Shaping a minibinder against a bacterial NTF2 family protein

The target was a bacterial protein of the nuclear transport factor 2 (NTF2) family, or possibly one domain of it. The site comprised a helical surface, an extended loop near the N-terminus, and a turn and strand from much later in the chain.

Target sequence: MAAHPARPMPMTTARLQAFADAWNSHDVDVLMSFMAEDCEFLTSAGPDACGARHAGRDAVRAAFADVFKRIRDAHWGGARHVVDGDRGLSQWTLTGFRADGTRVDVDGVDVFTFRDGLITVKDSYLKTRVAPKVD

Starting binder, 77 residues long: MRLSPGEREEREERQERLVEIADELADLIIALSFARSKFKKANKGNPNSPETKAVVASFSAAIAAVKAAFKLVRKLP

Computed backbone of the complex, before any changes:
């Protein structure tokens, strides 16, 4: 009477680091190799409390590709990871340039849900940068 | 009823091995995906040559086969 349902397959911080490396490769096909069939991506900005929700592999692939269209030379640096069961997070600094040439340089975090060692939810948050006060 | 302590240990060991196999398959999918990506970048100056397209297609076929195996292993009772 083996464990049924199937024995849990955990995510690892090594695989989360590989996911960060995939973002820095700018190859959406590599990114999708980490994503479950029923994956979701919740963007850091959008019309809803959660940002914008993209559900299913086709929508998620398109939304990942759109990140690279919006931020030239996008780079996620200094990634650090935590995994605890079917949840986890990665913290990083995103740099790059918007279409108007303004610089992106902001800390952020992805909060994850996992299943079978793959990502089912990528829930993204960014710090909000405001202009420094004038001295 | 039918399961002795030894039989339970054997079932648990089988389930552990199946998880290890699935984990290796997931890492193979990722490694193949990175390898395909590196190849495409190294050949971005001639992406449409028949030779370049054949290599990319071979990577894609390998990835699909490993994904199929992964799904089957994860569905085993």
């Amino acid at each position: 009477m083996a464990a049924h349902p199937a024995r849990p397959m955990p995510m690892t911080t090594a695989r989360l680091q590989a996911f960060a490396d995939a973002w820095n490769s700018h190859d959406v096909d590599v990114l999708m190799s980490f994503m479950a069939e029923d994956c979701e991506f919740l963007t850091s900005a959008g019309p809803d409390a959660c940002g914008a929700r993209h559900a299913g592999r086709d929508a998620v692939r398109a939304a990942f590709a759109d990140v690279f269209k919006r931020i030239r030379d996008a780079h996620w640096g200094g990634a650090r990871h935590v995994v605890d069961g079917d949840r986890g997070l990665s913290q990083w600094t995103l740099t790059g340039f918007r279409a108007d040439g303004t610089r992106v340089d902001v800390d952020g975090v992805d909060v994850f849900t996992f299943r079978d060692g793959l990502i089912t939810v990528k829930d993204s948050y960014l710090k909000t940068r405001v202009a420094p006060k004038v001295d | 009823m039918r399961l002795s302590p030894g039989e339970r240990e054997e079932r648990e060991e089988r389930q552990e091995r199946l998880v290890e196999i699935a984990d290796e398959l997931a890492d193979l999918i990722i490694a193949l995906s990175f390898a395909r990506s590196k190849f495409k970048k190294a050949n971005k100056g001639n992406p449409n040559s028949p030779e370049t397209k054949a290599v990319v297609a071979s990577f894609s076929a390998a990835i699909a086969a490993v994904k199929a195996a992964f799904k089957l292993v994860r569905k085993l009772p």

At the outset, the binder's first helix ran from target Arg7 and Met9 in the loop, past target Arg15, over a largely nonpolar patch around target Ala18, Ala22, Val30 and Phe34, to target Asp27 and Asp29. Its second helix reached target Met9, Asp116 and Leu118.

All structures and effects on binding came from a structure prediction model, so they were presumably sensible estimates but not measurements. Each variant was built on the working design, meaning the best so far, and its swaps were carried forward only if it scored above that design.

1. Ser33Tyr, Ala69Leu and Lys75Ala together raised predicted affinity. Binder Ser33, on the first helix, had touched only target Val30, whereas tyrosine spread across target Asp29, Val30 and Ser33. Binder Arg36 gained a salt bridge to target Asp29, and binder Lys67 no longer sat near the like charge of target Arg57, although binder Arg74 stopped packing against target Met9. Binder positions 69 and 75 made no lasting contact, so the broad ring was a plausible but unproven cause. All three swaps entered the working design.

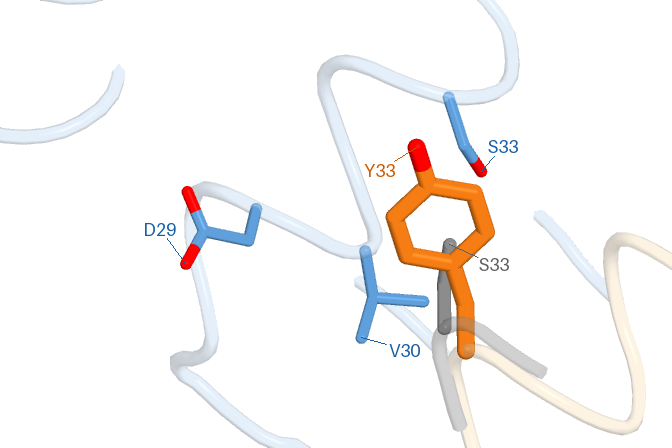
Ser33Tyr beside target Asp29, Val30 and Ser33, with the old side chain gray, the new one orange and target residues blue. Throughout, dashed lines are the polar contacts of just the one model drawn; the text follows the consensus of the predictions, so the two can differ.

2. With Asp23Glu, Ala26Gly and Arg74Lys, predicted affinity fell sharply. Binder Asp23 had formed a salt bridge with target Arg15, and binder Arg74 another with target Asp116, while binder Ala26 grazed target Met9 and Arg15. The variant could not be placed reliably. Preserving a charge does not preserve its reach or geometry, and glycine tends to loosen helices, so any of the swaps might have contributed.

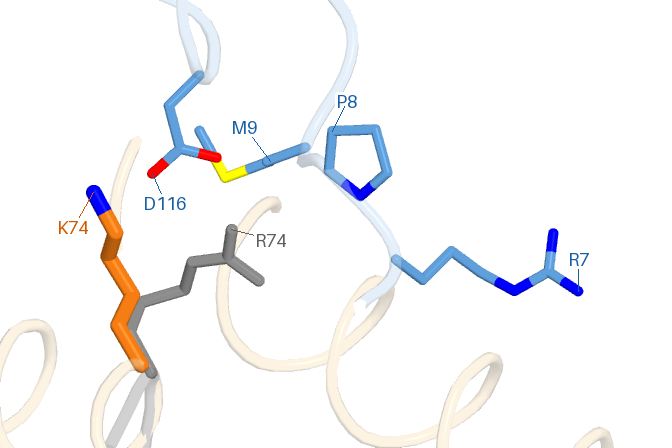
Arg74Lys, overlaid on the earlier pose, near target Arg7, Met9 and Asp116.

3. The variant with Val19Leu, Tyr33Arg and Lys40Asn scored far below the working design. The swaps altered both ends of the interface: binder Val19 had rested against target Arg7 and Met9, while binder Tyr33 covered the area around target Val30 and binder Lys40 paired with target Asp29. No trustworthy arrangement emerged to show which change mattered.

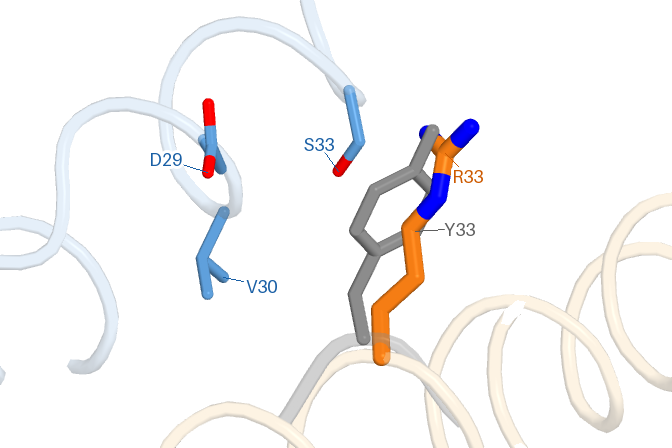
Tyr33Arg, superimposed on the earlier pose, with target Asp29, Val30 and Ser33.

4. Arg2Pro and Asp27Thr were predicted to be tolerated, with essentially no change. Binder position 2, in a loop, had no stable contact either way. At binder position 27, a hydrogen bond to target Arg15 replaced the salt bridge, suggesting that a neutral polar partner could also serve this arginine. Neither swap was kept.

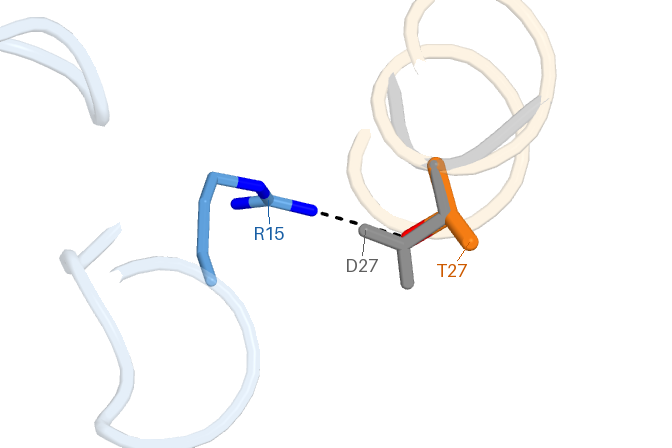
Asp27Thr next to target Arg15.

5. The predicted effect of Asp23Ser with Phe70Met was positive. Binder Ser23 retained a backbone hydrogen bond with target Arg15, exchanged the salt bridge for a further hydrogen bond, and lay against target Met9. On the second helix, binder Met70 only brushed target Met9, where phenylalanine had packed. A small hydroxyl side chain may have fitted well between these target residues, though neither swap was tested alone. Both were carried forward.

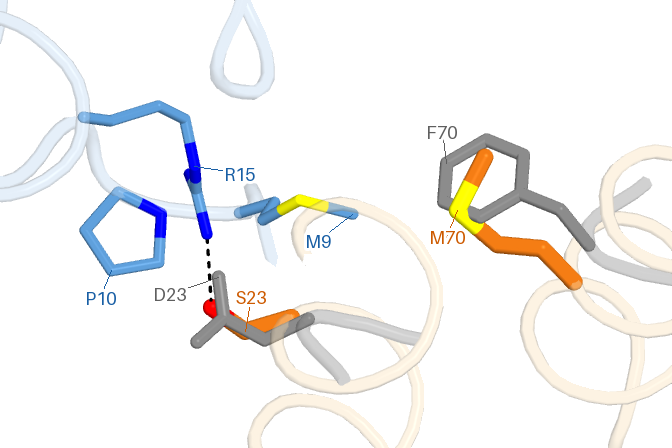
Asp23Ser and Phe70Met around target Met9, Pro10 and Arg15.

6. Lys67Glu left predicted affinity about where it was. Neither side chain at this position on the binder's second helix held a steady contact with the target, which probably explained why reversing the charge mattered so little. The working design kept lysine.

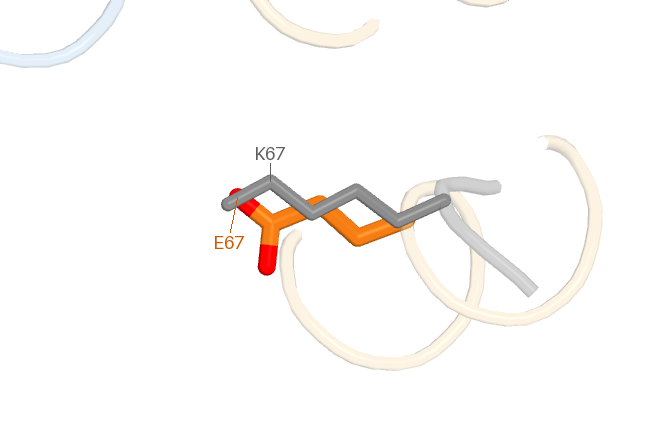
Lys67Glu, with no target residue near enough to be drawn.

7. Val19Gln, Ile30Trp and Tyr33Asn were computed to be strongly unfavorable. Binder Val19 had leaned on target Arg7, binder Ile30 on target Arg15 and Phe34, and binder Tyr33 on target Val30 and Ser33. The new complex was too uncertain to read. Tryptophan may have crowded the middle of the interface, or the two amides may have offered poorer packing surfaces.

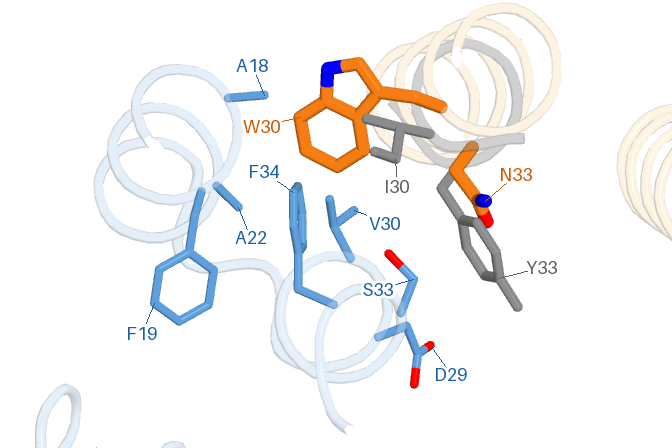
Ile30Trp and Tyr33Asn, laid over the earlier pose, near target Val30, Ser33 and Phe34.

8. Predicted affinity dropped steeply with Phe34Lys, Thr52Ile and Arg74Met. Binder Phe34 had covered target Ala18, Asp21, Ala22 and Val30, but lysine reached only the valine. Binder Met74 packed against target Met9 in place of the salt bridge to target Asp116, and binder position 52 stayed out of contact. Binder Ser23, Ile30 and Ser37 also lost packing. Removing the ring and removing the salt bridge were both plausible causes.

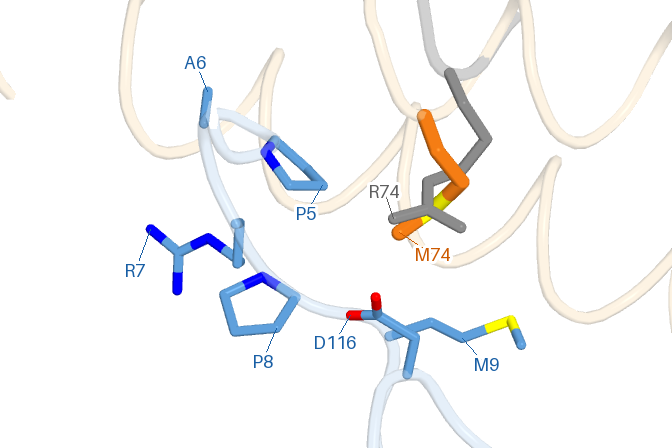
Arg74Met among target Arg7, Pro8, Met9 and Asp116.

9. Val19Tyr combined with Ser37His was predicted to be very damaging. Binder Val19 had sat against target Arg7, and binder Ser37 had hydrogen bonded to target Asp27. Each swap put a ring where a small side chain met a target loop, so crowding was possible, but there was no dependable structure to confirm it.

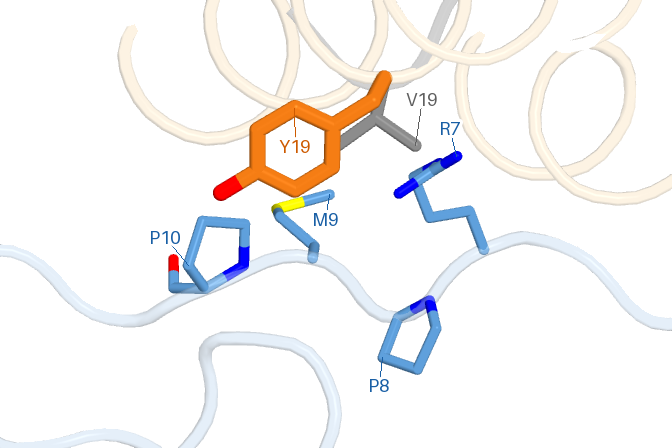
Val19Tyr, placed on the earlier pose, along target Arg7 to Pro10.

10. Glu12Lys, Ala22Leu and Phe34Gln had a large negative predicted effect. Binder Glu12 and Ala22 had only skimmed target Arg7 and Met9, respectively, whereas binder Phe34 had lain across the nonpolar patch. The variant's placement was unresolved. Losing the ring was again a suspect, although a lysine near target Arg7 could also have been repelled.

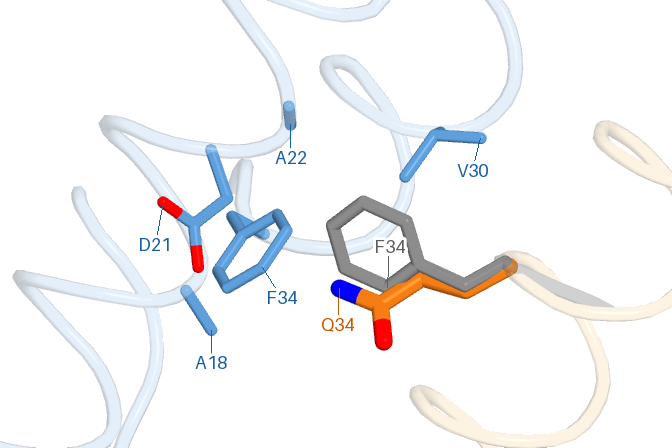
Phe34Gln, overlaid on the earlier pose, facing target Ala18, Asp21, Ala22 and Val30.

11. On its own, Phe34Tyr scored far below the working design. The binder's ring still lay against target Asp21, Ala22 and Val30, and it gained hydrogen bonds to the backbone of target Ala18 and Ala22, but no longer packed against target Ala18. Burying a hydroxyl means stripping away its water and finding room for it, costs that the new bonds apparently did not repay.

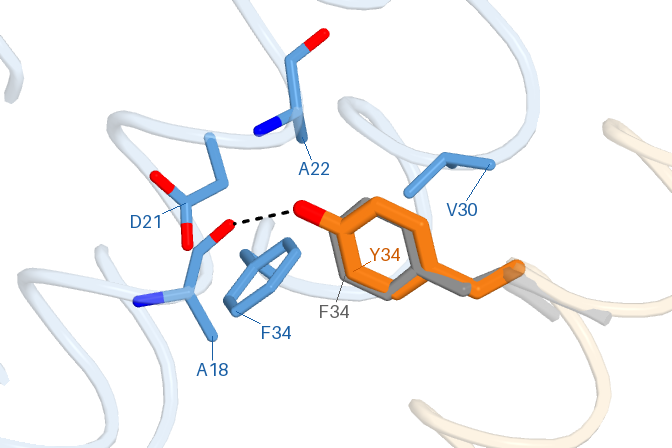
Phe34Tyr with target Ala18, Asp21, Ala22, Val30 and Phe34.

12. Asp27Phe lowered predicted affinity greatly. The salt bridge from binder Asp27 to target Arg15 disappeared, and the binder adopted a different pose, with the new ring against target Ala18. Since threonine had been tolerated here, the likely need was a compact polar partner for the arginine, charged or not.

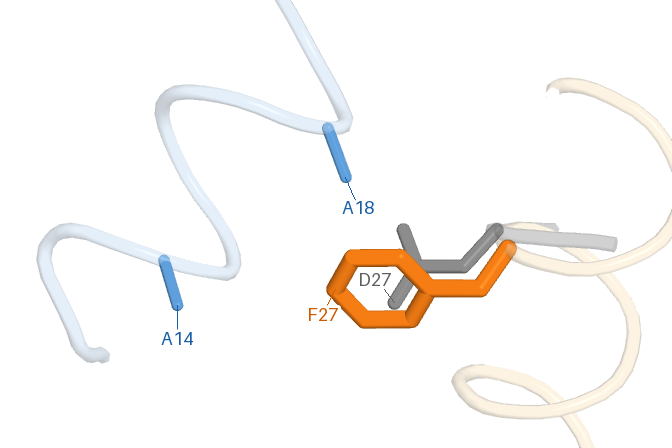
Asp27Phe near target Ala14 and Ala18, with the old binder laid onto the new pose.

13. Together, Ala26Phe, Tyr33His and Phe34Leu were computed to be highly unfavorable. Binder Phe26 extended alanine's contact with target Met9 to target Arg15 and Leu118, and binder His33 kept tyrosine's partners. However, binder Leu34 held only target Val30, and binder Ile30 lost its packing against target Arg15. Nonpolar character alone may have been insufficient at binder position 34, though the other swaps could have shared the blame.

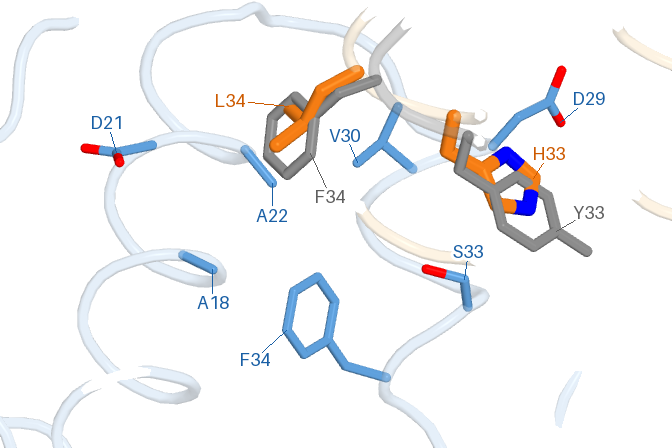
Phe34Leu and Tyr33His near target Ala18, Ala22, Val30 and Ser33.

14. Glu16Gln and Ser37Ala brought a steep fall in predicted affinity. Binder Glu16 had lightly touched target Arg7, and binder Ser37 had hydrogen bonded to target Asp27. The swaps removed a complementary charge and a hydroxyl. Either might have helped to position the helix, but the model found no convincing placement to examine.

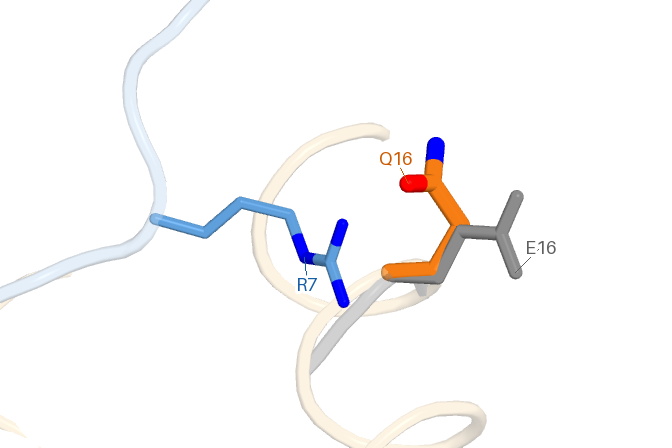
Glu16Gln, superimposed on the earlier pose, beside target Arg7.

15. The pair Val19Ala and Ser23Ala was predicted to be severely damaging. Binder Ala19 scarcely reached target Arg7, and binder Ala23 lost the hydrogen bonding to target Arg15 and most of the contact with target Met9. Binder Gln15 and Leu18 picked up contacts with target Arg7, as did binder Met70 with target Met9, but these apparently could not compensate.

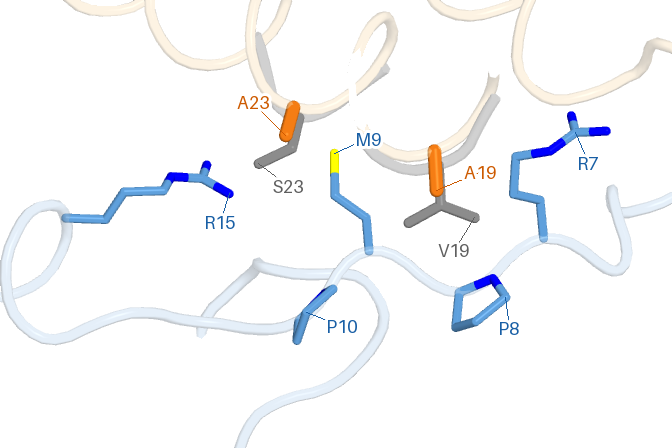
Val19Ala and Ser23Ala alongside target Arg7, Met9 and Arg15.

16. For Ser23Glu alone, the predicted effect was negative. Glutamate might have been expected to pair with target Arg15, yet it merely grazed target Met9 and Pro10. Serine's hydrogen bonds vanished, as did the salt bridge from binder Asp27 to target Arg15, while binder Gln15, Leu18 and Met70 gained the same contacts as in the previous variant. Aspartate and serine had both engaged the arginine, so glutamate was probably too long.

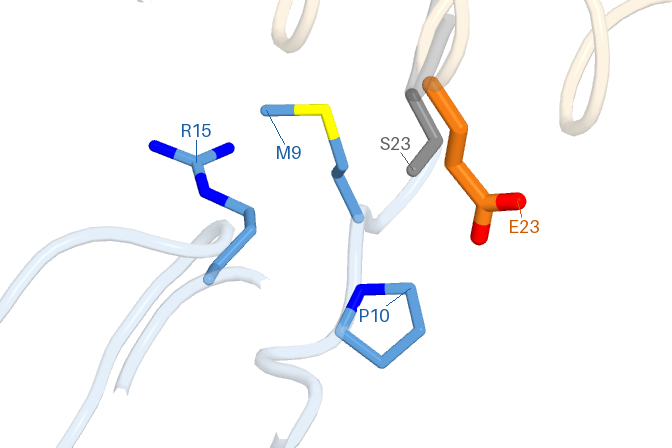
Ser23Glu with target Met9, Pro10 and Arg15.

17. A variant carrying Ala26Glu, Asp27Met and Pro77Ala scored far below the working design. Binder Glu26 added packing against target Arg15, but binder Met27 gave up the salt bridge to it, and binder Ser23 lost a hydrogen bond to it along with packing on target Met9. Binder Ala77 just brushed the target's N-terminal loop. The loss of polar partners for the arginine was a reasonable explanation.

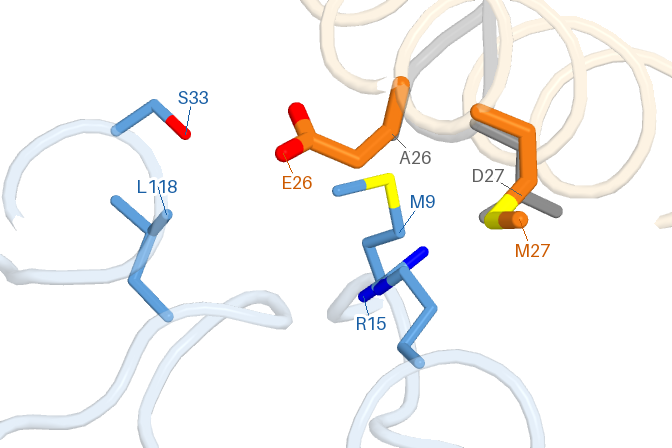
Ala26Glu and Asp27Met near target Met9, Arg15 and Leu118.

18. Predicted affinity fell a long way with Gln15Met and Ser23Arg. Binder Gln15 had made only glancing contact with target Arg7, whereas binder Ser23 had bonded to target Arg15. No reliable complex was obtained, but a long, positive side chain beside that arginine seemed the likelier problem.

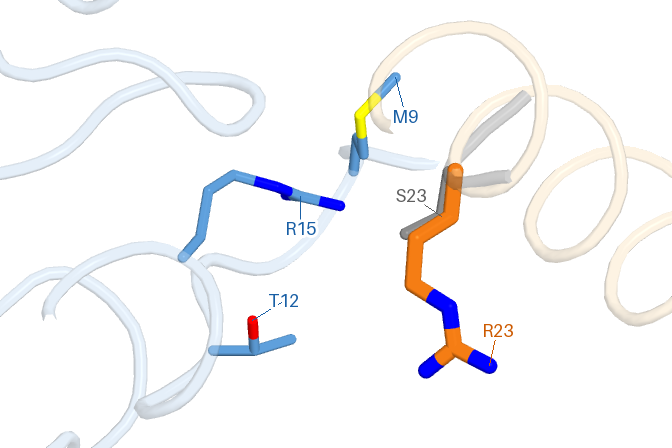
Ser23Arg, laid over the earlier pose, by target Met9, Thr12 and Arg15.

19. Ala26Leu was predicted to be advantageous. Binder Ala26 had reached only target Met9, while leucine also packed against target Arg15, Gly117 and Leu118. Binder Phe34 regained contact with target Phe34 as well. Leucine probably filled spare room without disturbing the polar contacts nearby. Phenylalanine had reached into the same space, but its companion swaps had obscured its own effect. The leucine was kept.

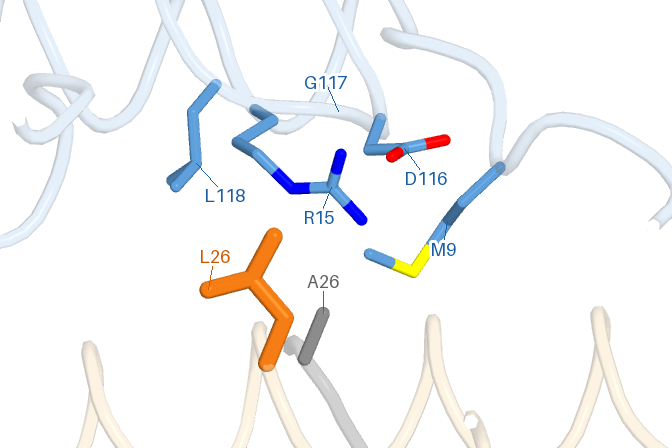
Ala26Leu among target Met9, Arg15, Gly117 and Leu118.

The best design overall came from variant 19 and carried Asp23Ser, Ala26Leu, Ser33Tyr, Ala69Leu, Phe70Met and Lys75Ala. It scored far above the starting binder, and its interface was predicted with confidence.

Final sequence: MRLSPGEREEREERQERLVEIASELLDLIIALYFARSKFKKANKGNPNSPETKAVVASFSAAIAAVKALMKLVRALP

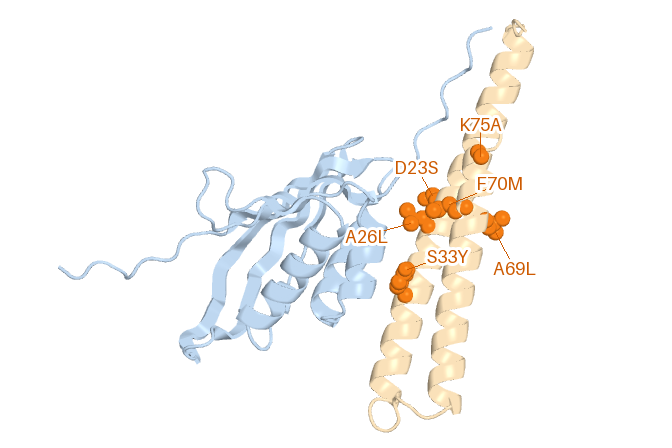
The whole final complex, with the target pale blue, the binder pale orange and side chains that differ from the start as orange spheres.

The predictions favored a binder helix that combined close nonpolar packing with compact polar partners for target Arg15. The clearest evidence, from single swaps, supported phenylalanine at binder position 34 over the target's Ala18, Ala22 and Val30 patch, and leucine at binder position 26 against target Met9 and Leu118. Around target Arg15, the preference was for short hydrogen bonding side chains: serine at binder position 23, and aspartate or threonine at 27.

Evidence from combined swaps was less direct. It favored keeping binder Val19 and Ile30 for packing, binder Tyr33 over target Val30, and binder Ser37 as a hydrogen bond donor to target Asp27. It also pointed to complementary charges at the edge, with binder Glu16 by target Arg7 and binder Arg74 by target Asp116.

The predictions argued against polar groups at binder position 34, even one added hydroxyl, against long charged side chains at 23, and against bulky nonpolar ones at 27. Added bulk fared best where it extended the packing and left these existing contacts in place.